The target was a ferredoxin from Streptomyces.

Target sequence: MHPRTQTSTTLELDALDLPDPAHLTEDQRCGRHCLWCPTPTPLTVENAVDLGERREPEHWFPRCCPTCIRAQARTHGSMCEVCVETPAACETAAALRQLVREHSR

Starting minibinder sequence: NPAVEKARRNLQKPDEASFDTGYDQLIYIIEQDKDEEVKEEAREALREAAEEHPEQMEEVLANYLYAEDNEDLREIGQTLLAIVEARLQ

Predicted starting complex, target first:
Amino acid sequence: MHPRTQTSTTLELDALDLPDPAHLTEDQRCGRHCLWCPTPTPLTVENAVDLGERREPEHWFPRCCPTCIRAQARTHGSMCEVCVETPAACETAAALRQLVREHSR
Amino acid sequence: NPAVEKARRNLQKPDEASFDTGYDQLIYIIEQDKDEEVKEEAREALREAAEEHPEQMEEVLANYLYAEDNEDLREIGQTLLAIVEARLQ
């Protein structure tokens, strides 16, 4: 797939900083449960935020709930030096914002 | 407070990404900071942004208000929505 030429932000899901899958449950690795919720939190088709299939160290399917994607966006915006200086240039922030918008409307 | 002032500057920039980032930075402060005076500065900055940029604030609130589990965040969200509604009719 060629990059988009529209004004839309290109999603760079590889820029997301994800937990080590070895420390997750099988339900989290397969995408049945939220990646970041502290208690087992099942996801539905309607509320699941797809964080992008990964292949390393093994094949896994990270997903999270909308509350956690919003929390991740807030944390990143406060800690990232690119976001402090030039928010529009940060690919990670753009991906997080797009995920938030897709799962809020 | 330097973190609050950085967020204020982002809220004044013309692009949507900067406004969203400034909003997120202030919400993060309200959620995480231990100093109530800094948290109140962040609340004030959000109220000011709602007065000055009600249409942009309305869009951001649509993304967050209905899904927040945190009471402090829900409360500021309701306050900001009231300001936006008053400004936009």

None of the binders described here was made or assayed, and both their structures and their effects on binding are computed predictions.

For the mutation of Y to L at position 64, in helix 4 of the binder, the predicted outcome was a loss of affinity. Neither the starting design nor the mutant could be placed on the target with confidence, so no contacts were available to explain why the smaller aliphatic side chain fared worse than the aromatic one. The starting sequence remained the working design.

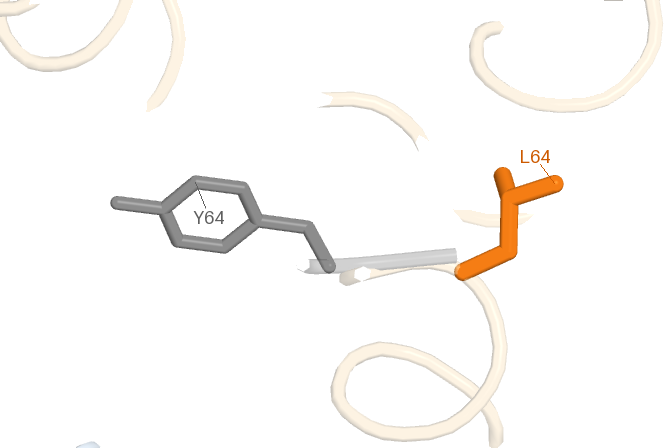
Y to L at position 64, with the old binder laid onto the new pose, the old side chain in gray and the new in orange; target residues, blue in close-ups, are too distant to be drawn here. These views use one predicted model apiece and draw its polar contacts as dashes; the text follows the consensus of the predictions, so the two can differ.

With D to W at position 24, in helix 2, predicted binding was essentially unaffected. The mutation exchanged a small acid for a large aromatic ring, but the binding mode stayed uncertain and neither residue could be assigned a partner on the target. It was not carried forward.

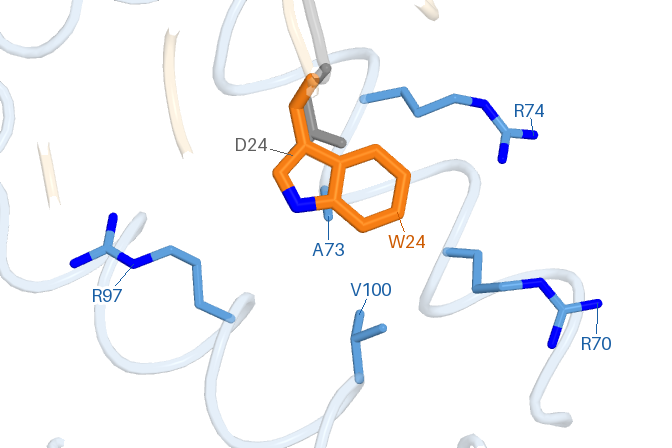
D to W at position 24, with target R70, A73, R74, R97 and V100.

The next mutant carried I to A at position 27, also in helix 2. Relative to the working design, its predicted affinity was raised. The previously uncertain complex now took a well-defined arrangement, with binder A27 resting against target R74. Isoleucine branches at its β-carbon, close to the backbone, and that bulk may have kept the helix from settling against the arginine. This mutant became the working design.

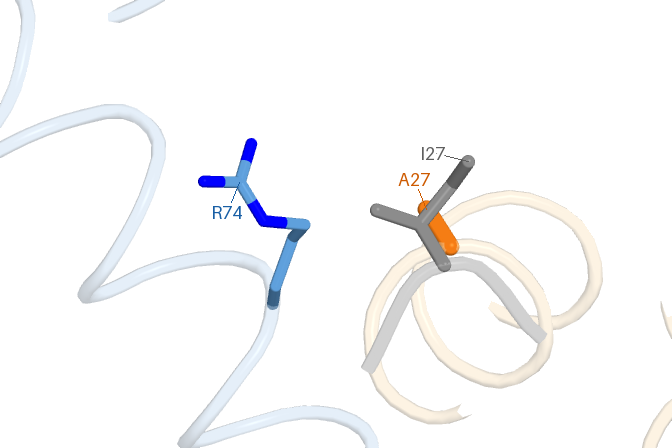
I to A at position 27, beside target R74.

Changing N to E at position 63, in helix 4, left modelled binding much as it was. Binder N63 had made a backbone hydrogen bond to target S104, whereas E63 lay against target R101 and formed a salt bridge with it. One polar interaction appeared to have been traded for another of similar worth, and the asparagine was kept.

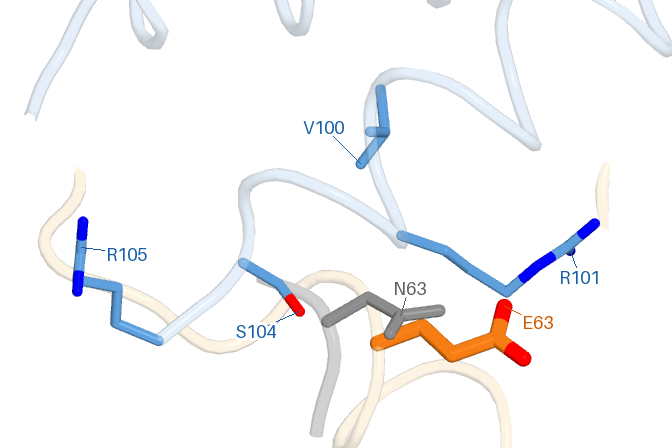
N to E at position 63, with target V100, R101, S104 and R105.

For D to E at position 69, in a binder loop, the prediction was no appreciable change in affinity. The aspartate had only grazed target T67, and the longer glutamate packed against it. Elsewhere, binder E16 gained packing against target R101, and binder Y66 against target S104 and R105. These added contacts brought no evident advantage, and the mutation was set aside.

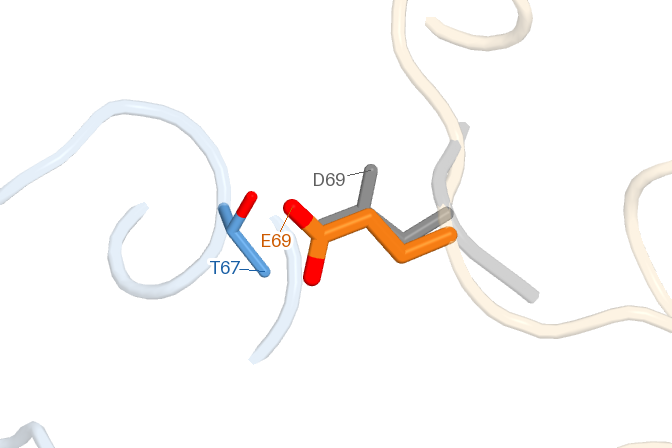
D to E at position 69, next to target T67.

With E to V at position 16, in helix 2, binding was predicted to be far worse. Binder E16 had formed a salt bridge with target R101, and the mutant no longer had a reliable position on the target. Valine cannot pair with a positive charge and is also less suited to a helix, either of which could have contributed. The glutamate was retained.

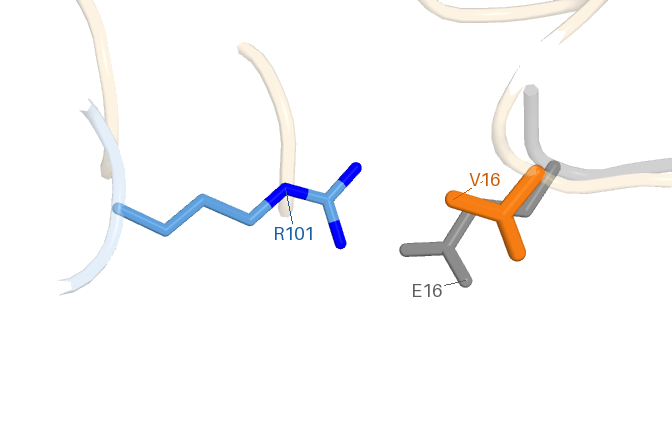
E to V at position 16, with target R101.

Another mutant carried A to D at position 27. Its computed affinity was neither clearly above nor clearly below that of the working design. Binder D27 packed against target R74 as the alanine had, with no salt bridge despite the opposite charges. The site seemed to accommodate a short side chain without a β-branch while offering no reward for its charge. Alanine stayed in place.

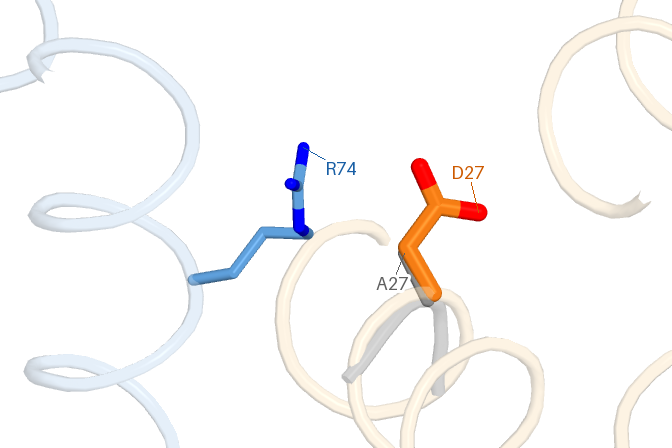
A to D at position 27, alongside target R74.

Mutating A to V at position 27 reduced predicted binding. Where the alanine had sat against target R74, the valine mutant gave no dependable model of the complex. Valine shares the β-branch of the original isoleucine, which supported the inference that bulk next to the backbone fitted poorly here, even when hydrophobic. The working design was unchanged.

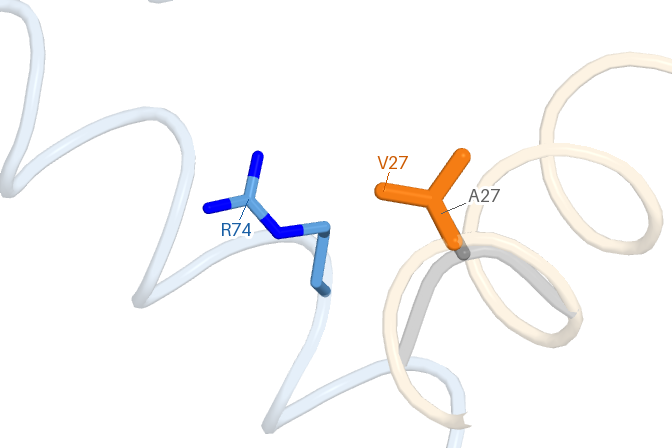
A to V at position 27, with target R74.

For A to E at position 17, in helix 2, the predicted outcome was a large loss of affinity. Binder A17 had packed against target A88, and after the mutation the binder's placement became uncertain. A contact between two alanines suggests a close, nonpolar approach, probably with little room for a longer side chain or for the water that a carboxylate needs. The mutation was discarded.

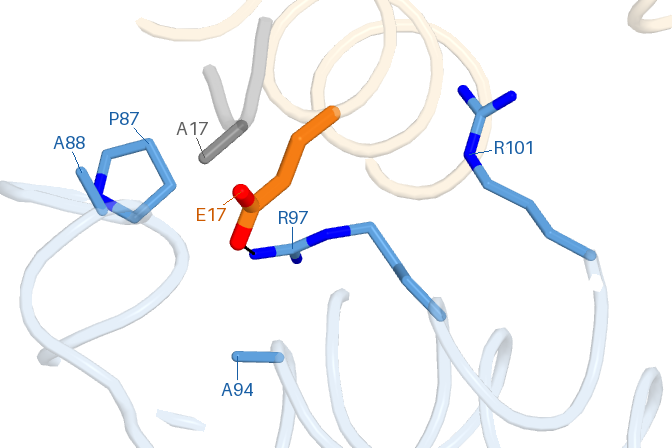
A to E at position 17, among target P87, A88, A94, R97 and R101.

With A to R at position 27, modelled binding was much worse, and the mutant could not be positioned reliably. A long, positively charged side chain had replaced the methyl group that lay against target R74. Crowding and repulsion between the two arginines were both plausible causes, and this mutant could not separate them. The binder kept A27.

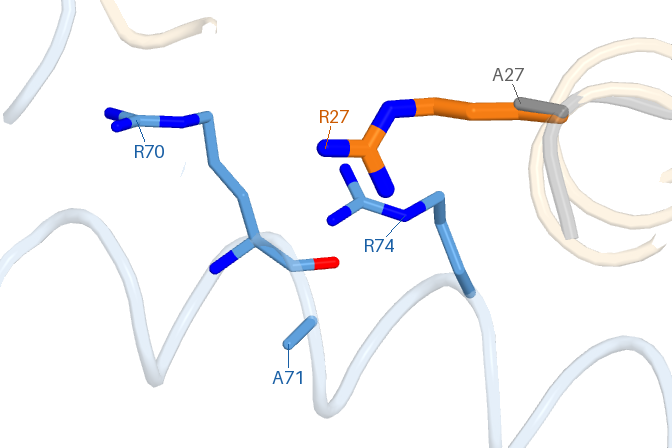
A to R at position 27, with the mutant laid onto the earlier design's pose near target R70, A71 and R74.

The mutation of T to S at position 21, in helix 2, came next. Compared with the working design, predicted affinity was about level. Binder T21 had packed against target P87 and hydrogen-bonded to target R97; the serine kept the proline contact but bonded instead to the backbone of target C83. Binder N10 and Q25 gained hydrogen bonds to the backbones of target V84 and C83, respectively, while Q25 lost its packing against target G77. Either small hydroxyl-bearing residue appeared to suit the site, and threonine was retained.

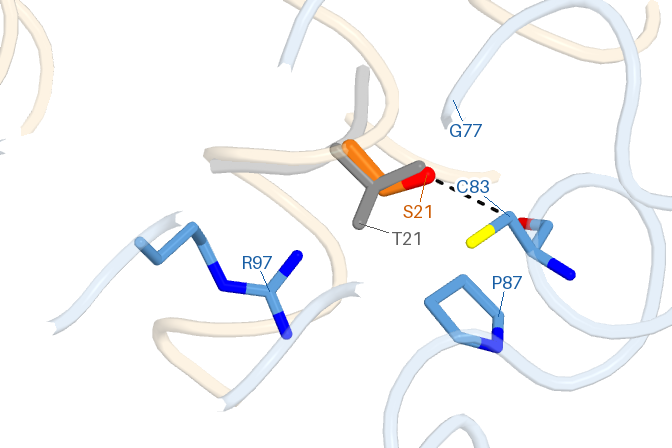
T to S at position 21, with target G77, C83, P87 and R97.

Changing Y to L at position 28, in helix 2, sharply reduced predicted binding. Binder Y28 had lain across target R74, T75 and S78, whereas the mutant had no well-defined binding mode. A flat aromatic ring can cover a broad patch of helix and associate favorably with arginine, and the shorter leucine probably could not reproduce that fit. The tyrosine was kept.

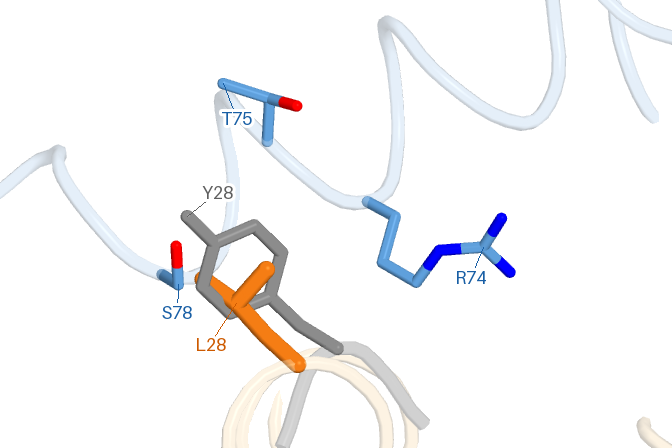
Y to L at position 28, beside target R74, T75 and S78.

For Q to D at position 25, in helix 2, the computed outcome was a large drop in affinity. Binder Q25 had packed against target G77 and hydrogen-bonded to its backbone, which glycine leaves unusually accessible. No trustworthy complex emerged for the mutant. Aspartate is shorter and lacks the amide hydrogen-bond donor of glutamine, so it may have been unable to reach or satisfy that backbone. The mutation was not adopted.

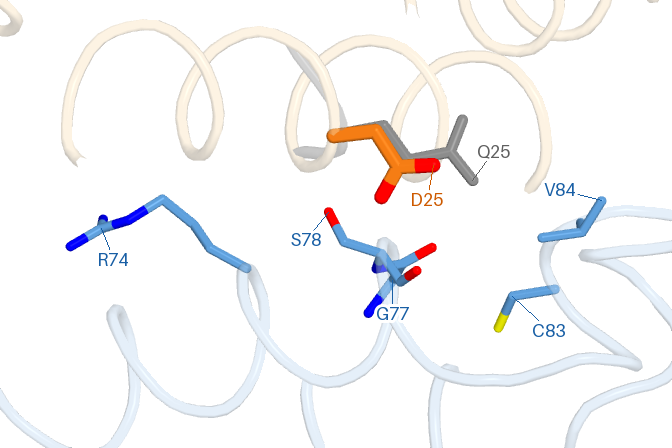
Q to D at position 25, with the mutant laid onto the earlier design's pose near target R74, G77, S78, C83 and V84.

With D to W at position 15, in the loop before helix 2, expected binding was far poorer. Binder D15 had made only glancing contact with target A88, yet the mutant could not be placed with confidence. So slight a contact did not explain so large a loss. One possibility was that the aspartate stabilized the start of the helix, a role it often plays. It remained in the working design.

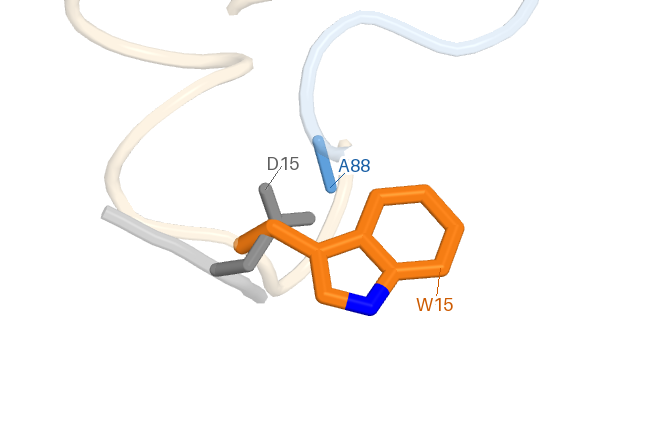
D to W at position 15, next to target A88.

A further mutant carried S to T at position 18, in helix 2. Relative to the working design, its predicted affinity was greatly raised. The serine had only brushed target P87, whereas the threonine packed against it, although binder K6 lost its packing against target V84. Threonine adds a methyl group while preserving the hydroxyl, and this probably filled a small gap beside the nonpolar proline ring. The mutant, bearing both A27 and T18, became the working design.

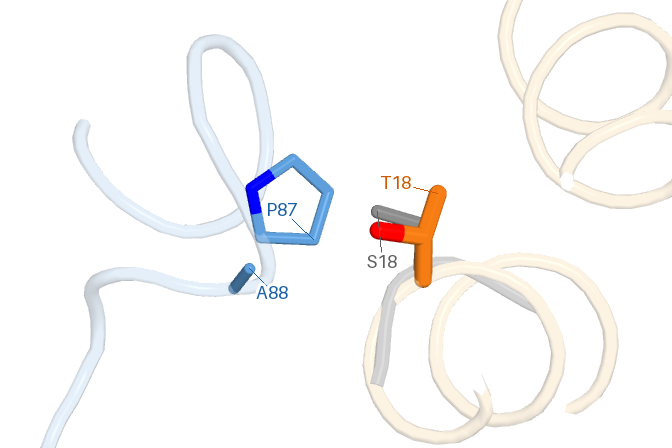
S to T at position 18, with target P87 and A88.

Mutating D to R at position 15 strongly reduced modelled binding. The aspartate's marginal contact with target A88 again offered little explanation, and the mutant's binding mode was unresolved. Because neutral tryptophan had also fared badly, charge reversal alone was an unlikely account of this position. Both mutations added bulk and removed a possible helix-capping residue, and either effect could have mattered. The aspartate was retained.

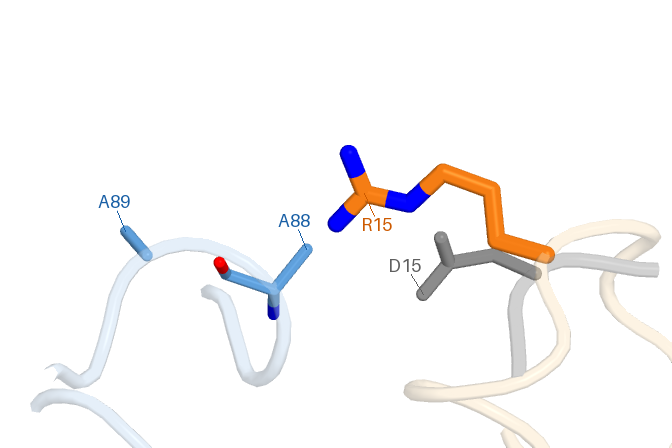
D to R at position 15, with the mutant laid onto the earlier design's pose near target A88 and A89.

For T to Y at position 21, the prediction was a severe loss of affinity. Binder T21 had rested against target P87 in the working design, and the tyrosine mutant found no reliable seat on the target. Together with the tolerance of serine, this suggested a confined site that could hold a small side chain but not an aromatic ring. The mutation was dropped.

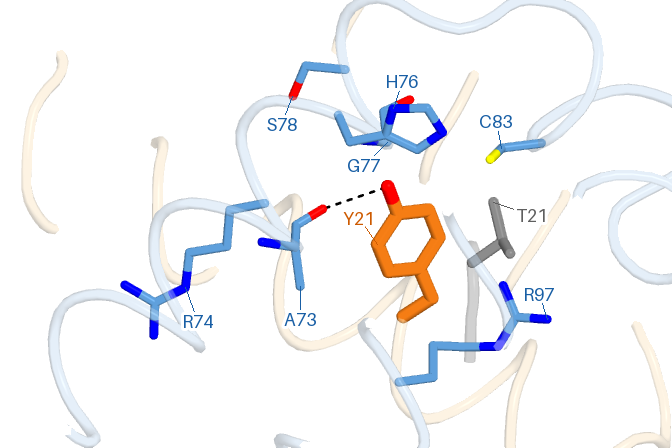
T to Y at position 21, among target A73, R74, H76, G77, S78, C83 and R97.

With L to S at position 73, in helix 5 of the binder, predicted binding was worse. Binder L73 had packed against target R74, which the serine scarcely reached. Binder D24 gained a salt bridge with that arginine. Target R70 gained packing from binder A67 and switched its salt bridge from binder E68 to D69. These rearrangements apparently did not make up for the nonpolar cover that leucine gave the arginine, and the leucine was kept.

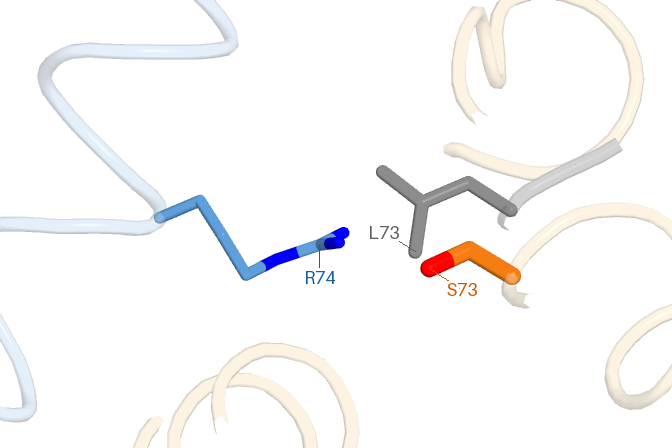
L to S at binder position 73, beside target R74.

The next mutation was D to L at position 24. Against the working design, computed affinity was much higher. The aspartate had packed against target R74 alone, whereas the leucine reached both A73 and R74 of the target. Leucine probably made a better match to the nonpolar surface formed by the alanine and the hydrocarbon stem of the arginine, and it also favors a helix. Tryptophan had brought no gain here, but it had been tried with I27 still in the binder, so the two were not directly comparable.

Contacts also shifted elsewhere. Binder N63 and Y66 gained backbone hydrogen bonds to target R70, and Y66 also packed against it. The salt bridge between binder D20 and target R101 was lost, as were the backbone hydrogen bonds from binder N63 to target S104 and from binder A67 to target R70. The mutation was carried forward.

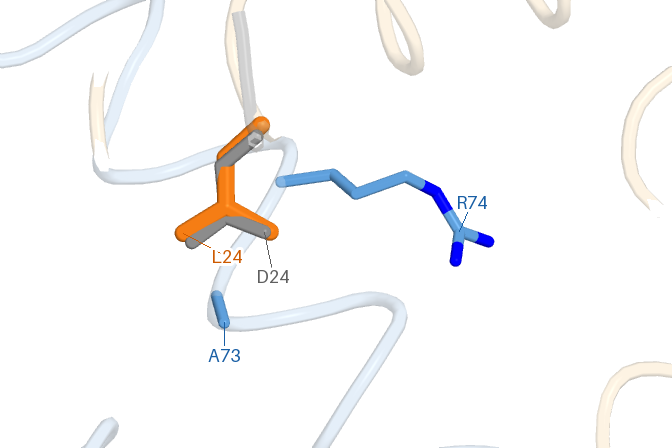
D to L at position 24, with target A73 and R74.

The best design overall combined I to A at position 27, S to T at position 18 and D to L at position 24, all in helix 2. It was predicted to bind far better than the starting design, and its interface was modelled with confidence.

Final sequence: NPAVEKARRNLQKPDEATFDTGYLQLAYIIEQDKDEEVKEEAREALREAAEEHPEQMEEVLANYLYAEDNEDLREIGQTLLAIVEARLQ

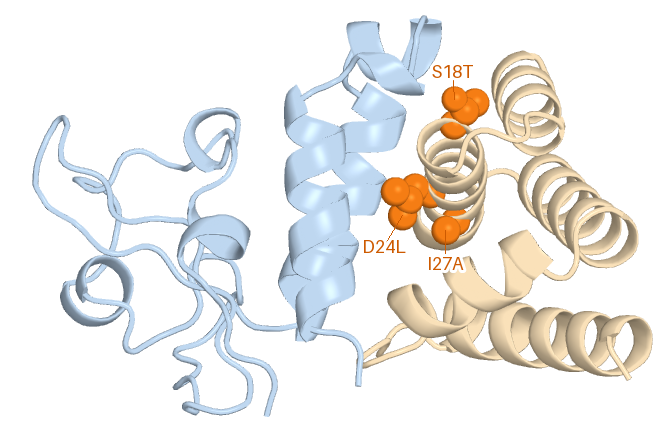
The whole final complex, with the target in pale blue, the binder in pale orange and the side chains that differ from the start as orange spheres.

Taken together, the predictions favored a binder whose helix 2 fitted closely against two parts of the target, around R74 and around P87. Target R74 was surrounded by packing from binder L24, A27, Y28 and L73, and its charge was met by binder E31 and E68. The preferred side chains were leucine at binder positions 24 and 73, an aromatic ring at 28, and a short residue without a β-branch at 27. Near target P87 and A88, the models favored alanine at binder position 17, threonine at 18, and threonine or serine at 21.

The favored polar residues were glutamate at binder position 16 to pair with target R101, glutamine at 25 to reach the backbone of target G77, and aspartate at 15, for reasons the contacts left open. Binder N63, Y64, Y66 and A67 extended the final interface over target P66, T67, R70, V100 and H103 to R105, with tyrosine preferred over leucine at position 64 in the starting design. The predictions disfavored large side chains at binder positions 15 and 21, glutamate at 17, β-branching or arginine at 27, and the shorter replacements tried at 16, 25, 28 and 73. A new salt bridge did not by itself improve predicted affinity, and the largest gains accompanied added nonpolar packing where the target appeared to have room for it.